Interviewer: The target is a bacterial toxin, with this sequence: MLRIHKSPVAENDLDEIWWYIAQDNPGNADKFIDEIEATCRKLARFKSMGRNRDELHPGLQSFPVGKYLIFYMPIHGGIEIVRVLHGMMDIDALFIPV

The starting minibinder is: SYFDDVELVANSIDEDGGKTAKKVVDKYELGGLSPEKKKVFLEKAKEIAKEYAKMRAAVGDDPDKVSDVDFLARRMVRRAYFEVANA

This is the structural model for those sequences.
């Protein structure tokens, strides 16, 4: 069984996405969240699917779903979902270097 | 969250049969729901709390599975709110 851990910030990202879509159609909001969760299961299985994002943070990867990007990192036995962000956002500004 | 008081209800789903959710529903306007609609919403929240207890018992101590159950319960409460508000 593959581990998928959602960070608290990523859970909030998903909650905000749900409310945004639900203004139009709550059923579509549920379907989109389900698509994201199904994609996360694939990303945990197939470690090479995502784009390397080391320029944002060492070990970070991204993968698109619709107009959004899933940002995630490998962990022992699976992945951690770090953020889920709209592709038009200023991504560089959201990942502050250490 | 866009609807802070609805999210307070969603975060109040626990293994207590909806007792905590009732306190939040009683306190807040919930987008101006009528008293009748608030009763319907509370009954739905109590049913969700019963389903939550079953799901929570089924996943044991796996913290990622527990988090998934909590996340699903929040979505169920939000859907119940839209059904009641748009009725």
């Amino acid at each position: 069984m593959l581990r998928i851990h959602k960070s608290p910030v990523a859970e909030n990202d998903l909650d905000e996405i749900w409310w945004y879509i639900a203004q139009d159609n709550p059923g579509n909001a549920d379907k989109f969240i389900d698509e994201i969760e199904a994609t996360c299961r694939k990303l945990a299985r197939f470690k090479s699917m995502g784009r390397n994002r080391d320029e944002l943070h060492p070990g970070l990867q991204s993968f698109p779903v619709g107009k959004y990007l899933i940002f995630y990192m490998p962990i022992h036995g699976g992945i951690e979902i770090v953020r889920v962000l709209h592709g038009m956002m200023d991504i560089d500004a959201l990942f502050i270097p250490v | 969250s866009y609807f802070d008081d609805v999210e307070l209800v969603a975060n109040s789903i626990d293994e207590d049969g909806g007792k905590t959710a009732k306190k939040v529903v009683d306190k807040y306007e919930l987008g101006g729901l009528s008293p009748e609609k608030k009763k319907v919403f509370l009954e739905k929240a109590k049913e969700i709390a019963k389903e939550y207890a079953k799901m929570r018992a089924a996943v044991g101590d796996d913290p990622d599975k527990v988090s998934d159950v909590d996340f699903l319960a929040r979505r169920m409460v939000r859907r119940a709110y839209f059904e009641v508000a748009n009725a």

Designer: All structures and outcomes discussed here are a model's predictions, plausible but unverified by measurement.

Interviewer: With the starting design as the template, is R75I/F82Y predicted to disrupt association with the target?

Designer: Yes, severely. In the template, binder Arg75 forms salt bridges with target Asp30, Asp34 and Glu37, while binder Phe82 rests against target Trp18, Trp19, Ala22 and Pro26. Isoleucine cannot pair with acids, which may matter, but the variant has no reliable placement and either mutation could be responsible.

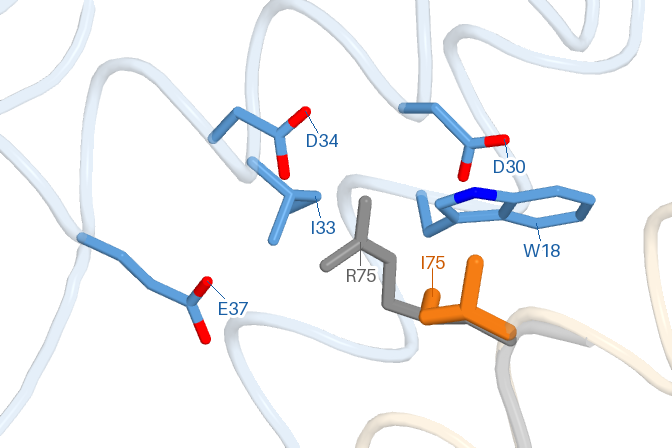
R75I overlaid on the template's pose, with the old side chain gray, the new one orange, and target Trp18, Asp30, Ile33, Asp34 and Glu37 blue. Throughout, dashed lines are the polar contacts of just the one model drawn; the description keeps to bonds found in a majority of the models.

Interviewer: Is predicted binding worse or better with Y2T/R75K?

Designer: Far worse. Binder Tyr2 only grazes target Gln23, so I suspect position 75, where lysine keeps the charge but lacks arginine's broad hydrogen-bonding group. Without a dependable pose, that remains an inference.

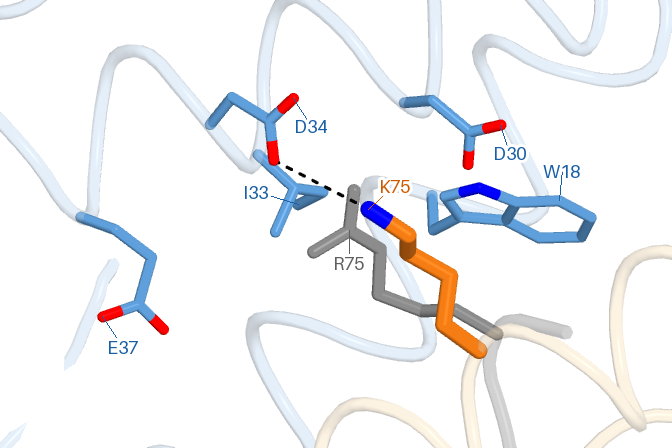
R75K near target Asp30, Asp34 and Glu37.

Interviewer: Does V6L/R78V make this a better binder in the model?

Designer: No, a worse one. Binder Val6 touches target Trp19, and binder Arg78 lies along target Trp18 and Trp19 while pairing with Asp15. Valine may be too short to replace it, though the variant's contacts are uncertain.

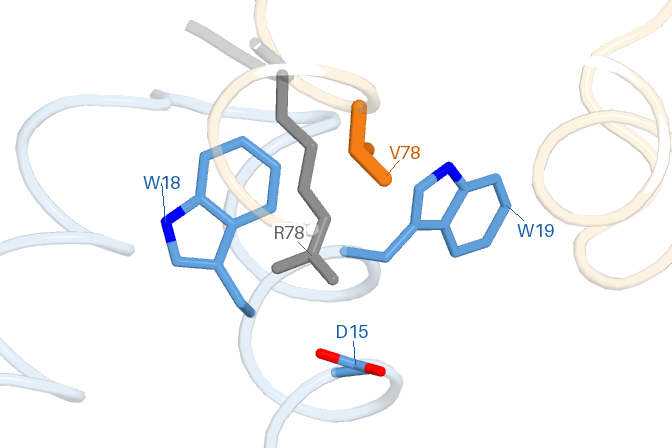
R78V beside target Asp15, Trp18 and Trp19.

Interviewer: I'm deciding whether to order F71Y/R74A. Is it expected to bind better or worse than the template?

Designer: Worse; predicted binding drops sharply. Binder Phe71 sits against target Leu14 and Ile33, a greasy patch where tyrosine's hydroxyl may fit poorly. Alanine also cannot keep binder Arg74's salt bridge to target Asp15. No trustworthy pose emerges, and I can't separate the effects.

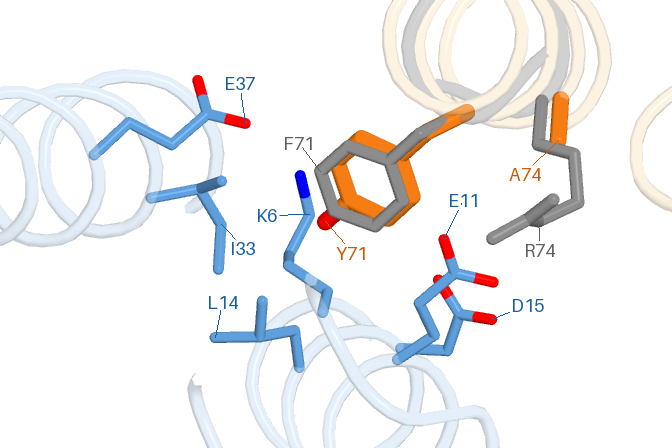
F71Y/R74A overlaid on the template's pose, near target Leu14, Asp15 and Ile33.

Interviewer: Does E7K/R78M disrupt the modelled association?

Designer: No, it strongly promotes it, and this becomes the template. Binder Glu7 puts a negative charge beside target Asp15, whereas Lys7 forms a salt bridge there and hydrogen-bonds to target Asn12. Binder Met78 gives up arginine's bridge to Asp15 but stays against target Trp18 and Trp19. Elsewhere, binder Phe3 and Phe71 gain contacts and Arg75 loses some. Charge matching and nonpolar packing could both contribute.

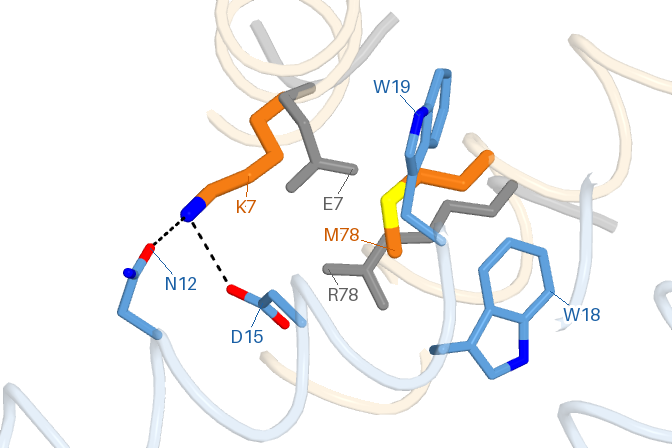
E7K/R78M with target Asn12, Asp15, Trp18 and Trp19.

Interviewer: Is computed binding worse or better with F82L?

Designer: Better, so it joins the template. In the binder's fourth helix, Leu82 keeps phenylalanine's contacts with target Trp18, Trp19 and Ala22, but not Gln23. Binder Met78 now reaches target Asp15, although binder Arg75 lets go of target Ile33 and Asp34. The smaller hydrophobic side chain may settle more easily beside the tryptophans.

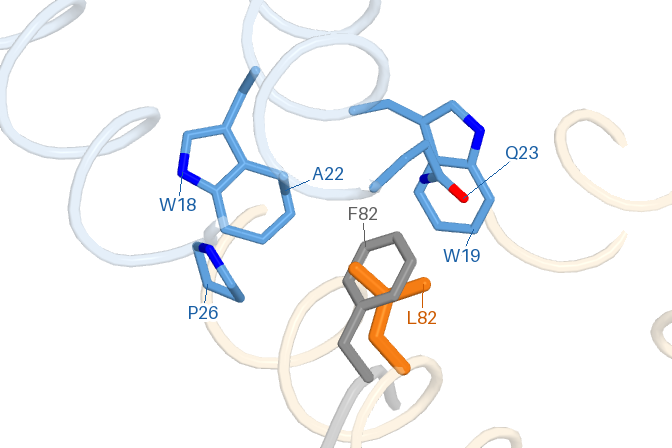
F82L among target Trp18, Trp19, Ala22 and Gln23.

Interviewer: Does F3S/K7R make a better binder, as predicted?

Designer: No, a worse one. Binder Arg7 keeps lysine's contacts, but Ser3 retains only target Trp19, losing phenylalanine's packing against Asp15 and Glu16. Binder Asp4 also ends up near the like-charged Glu16. That points toward position 3, without isolating it.

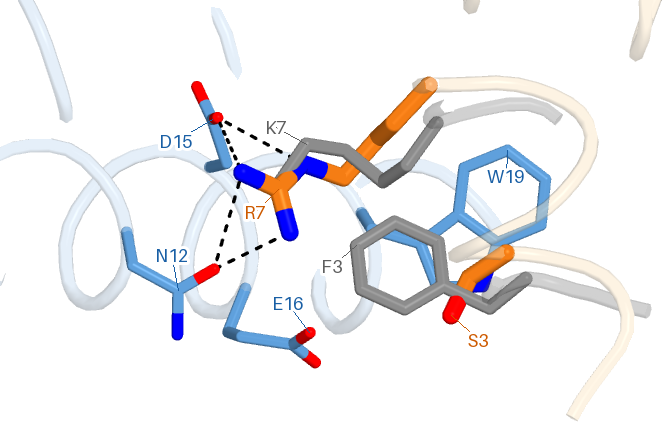
F3S/K7R with target Asn12, Asp15, Glu16 and Trp19.

Interviewer: If I order D64W/F71W, should I expect better or worse binding than the template's?

Designer: Expect much worse. Binder Trp64 lies against the target strand from Arg3 to His5, but forfeits aspartate's salt bridge to Arg3 and hydrogen bond to His5. Binder Trp71 keeps phenylalanine's partners and adds a hydrogen bond to target Glu37. Lost polar pairing or added bulk may outweigh that gain.

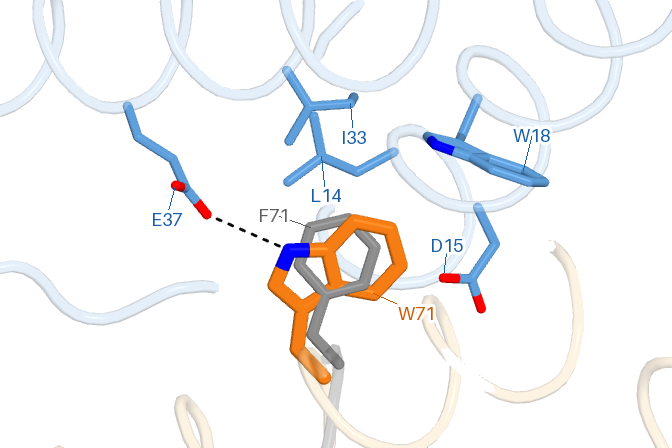
F71W beside target Leu14, Asp15, Ile33 and Glu37.

Interviewer: Is R79P predicted to disrupt association?

Designer: Yes, badly. Binder Arg79 touches target Trp18 and Pro26 and pairs with Asp30; proline keeps only the Pro26 contact. The pose shifts, and binder Lys7 loses its hydrogen bond to target Asn12. Proline lacks the backbone hydrogen that holds a helix together, so it probably distorts the fourth helix.

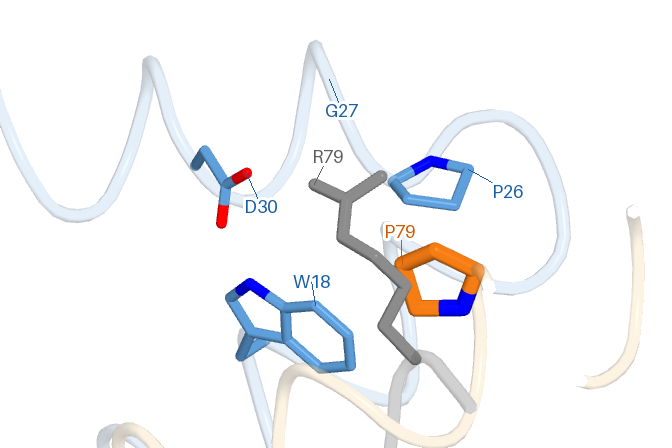
R79P near target Trp18, Pro26 and Asp30.

Interviewer: Is modelled binding worse or better with F3I?

Designer: Neither; it's about the same, and the template stays. Binder Ile3 loses touch with target Asp15 but still covers Glu16 and Trp19. A sizeable hydrophobic side chain seems sufficient here, even without a ring.

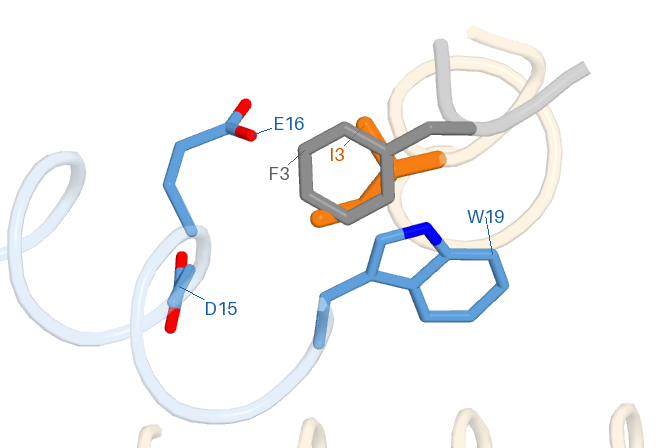
F3I against target Asp15, Glu16 and Trp19.

Interviewer: Does Y2F/M78V make this a better binder in the predictions?

Designer: No, a far worse one. Binder Phe2 loses tyrosine's contact with target Trp19, and binder Val78 reaches target Trp18 and Trp19 but no longer Asp15. Binder Val6 and Leu82 also lose tryptophan contacts. Short, branched valine may fill the space poorly, as suspected with R78V, but neither round tests it alone.

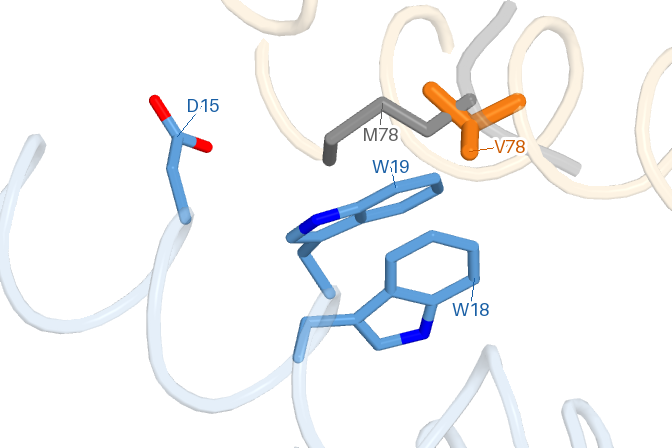
M78V beside target Asp15, Trp18 and Trp19.

Interviewer: I'm considering ordering D68L/F71I. Is it predicted to bind better or worse than the template?

Designer: Worse, by a wide margin. Leucine removes binder Asp68's salt bridge to target Lys6. Binder Ile71 merely brushes target Lys6 and Glu11, leaving the patch of Leu14, Asp15 and Ile33 that phenylalanine covers. Binder Asp64 also loses target His5. A new bridge from binder Arg74 to target Glu11 apparently cannot compensate.

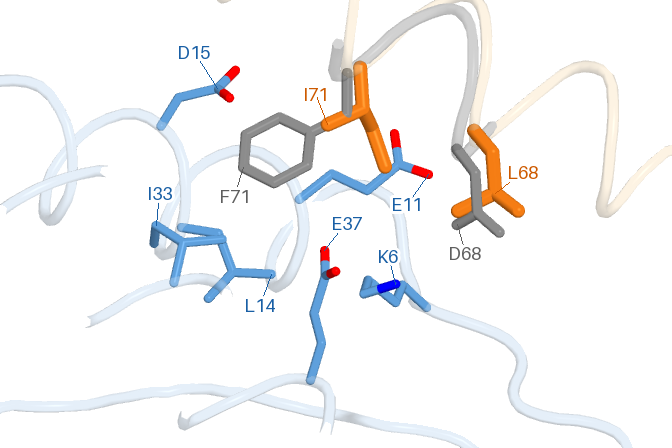
D68L/F71I with target Lys6, Glu11, Leu14 and Ile33.

Interviewer: Does R74Y/R75Y disrupt the computed association?

Designer: Yes, greatly. In the template, binder Arg74 pairs with target Asp15, and binder Arg75 with target Asp30. Neutral tyrosines cannot form those salt bridges, a plausible cause, although the variant cannot be placed with confidence.

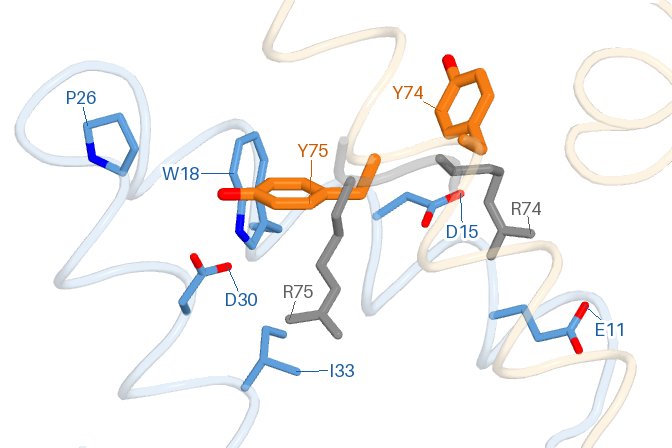
R74Y/R75Y overlaid on the template's pose, near target Asp15, Trp18 and Asp30.

Interviewer: Is binding expected to be worse or better with V6L/K46E?

Designer: Neither; it's essentially unchanged, so neither mutation is kept. Binder Leu6 touches target Trp19 just as valine does, and position 46, in the binder's third helix, makes no lasting target contact with either charge.

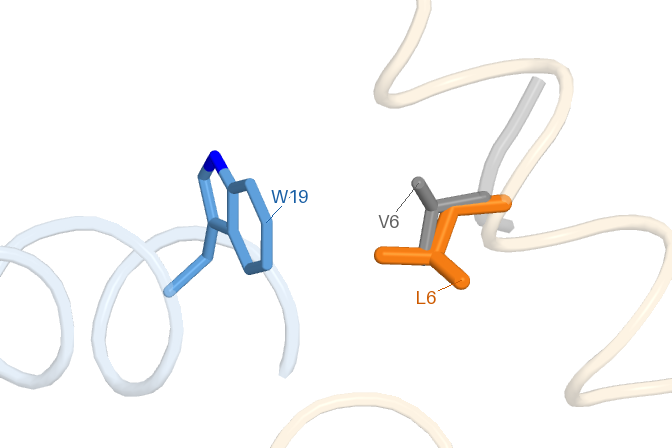
V6L next to target Trp19.

Interviewer: Does L82K make this a better binder in the model?

Designer: No, a worse one. Binder Lys82 keeps leucine's contacts with target Trp18, Trp19 and Ala22, and even hydrogen-bonds to Gln23. Holding a charge against that nonpolar surface probably costs more than the bond returns.

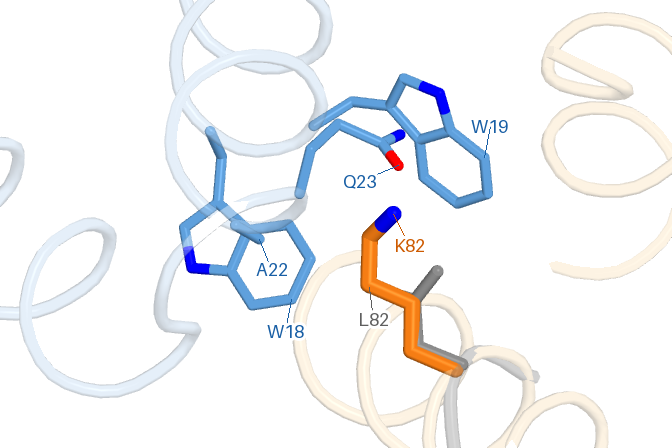
L82K among target Trp18, Trp19, Ala22 and Gln23.

Interviewer: Suppose I order Y2T/D14I. Is it expected to bind better or worse than the template?

Designer: Better; predicted binding improves, and both mutations enter the template. Binder Thr2 touches target Trp19, as tyrosine does, while binder position 14 has no stable target contact before or after. The contacts don't explain the gain or show which mutation supplies it.

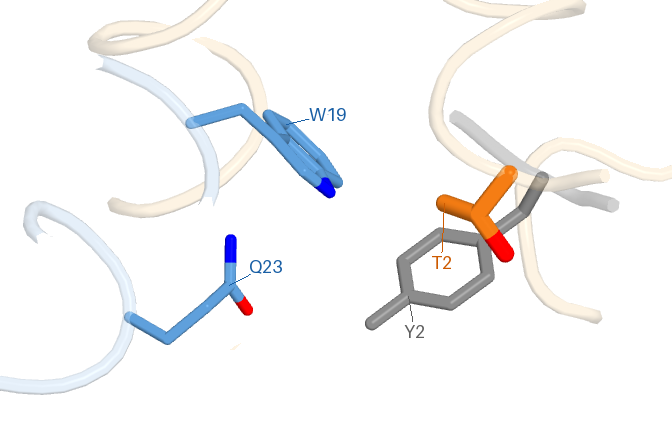
Y2T near target Trp19 and Gln23.

Interviewer: Is D64E/F71W predicted to disrupt association?

Designer: Yes, it weakens it. Binder Glu64 trades aspartate's contacts with target Arg3 and His5 for a hydrogen bond to the backbone of Ile4. Binder Trp71 exchanges target Leu14 for Trp18, and binder Asp68 loses its bridge to target Lys6. Both replacements are chemically similar but larger, so size may be the problem.

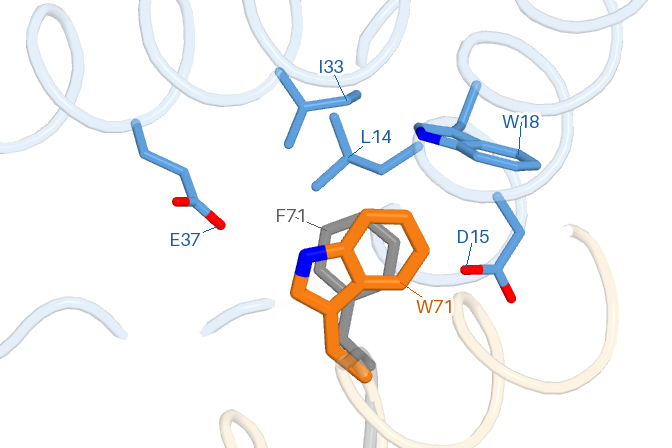
F71W beside target Leu14, Asp15, Trp18 and Ile33.

Interviewer: Is modelled binding worse or better with F3L/R79M?

Designer: Neither; it's about level, and the template stands. Binder Leu3 keeps target Glu16 and Trp19 but loses Asp15. Binder Met79 rests against target Trp18 and Pro26 without arginine's bridge to Asp30. That bridge appears dispensable, supporting the idea that R79P mainly harms the backbone.

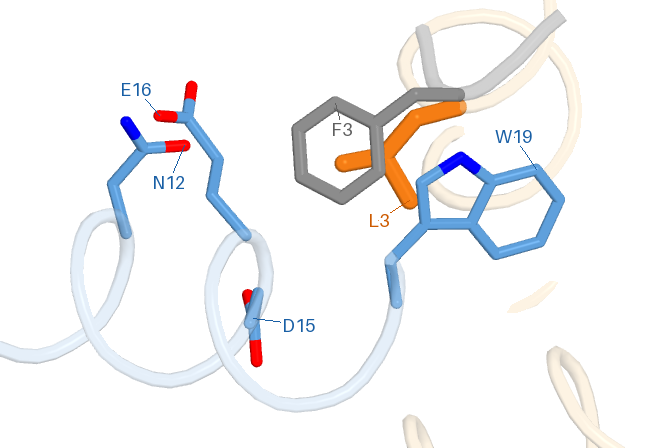
F3L with target Asn12, Asp15, Glu16 and Trp19.

Interviewer: Which design comes out best overall?

Designer: The one carrying Y2T/E7K/D14I/R78M/F82L, which is predicted to bind far better than the start: STFDDVKLVANSIIEDGGKTAKKVVDKYELGGLSPEKKKVFLEKAKEIAKEYAKMRAAVGDDPDKVSDVDFLARRMVMRAYLEVANA

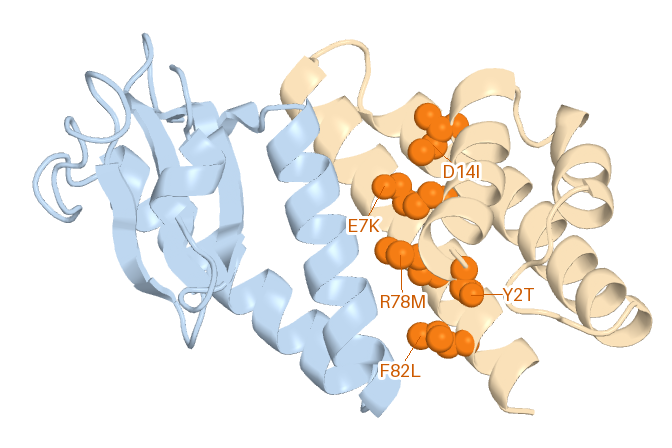
The final complex, with the target pale blue, the binder pale orange, and side chains that differ from the start as orange spheres.

Interviewer: What does this target want from a binder?

Designer: The predictions favor nonpolar cover for target Trp18 and Trp19, from methionine at binder position 78 and leucine at 82. The binder's first helix adds to that cover more forgivingly, accepting phenylalanine, isoleucine or leucine at 3, and valine or leucine at 6. Binder Phe71 suits the patch at target Leu14 and Ile33.

Around that core, they favor matched charges: binder Lys7 and Arg74 facing target Asp15, binder Arg75 facing target Asp30, and binder Asp64 and Asp68 facing target Arg3 and Lys6.

In the binder, they argue against proline at 79 and lysine at 82. With less certainty, because the mutations come in pairs, they also disfavor an acid at 7, serine at 3, valine at 78, and the replacements tried at 64, 68, 71, 74 and 75, even the conservative ones.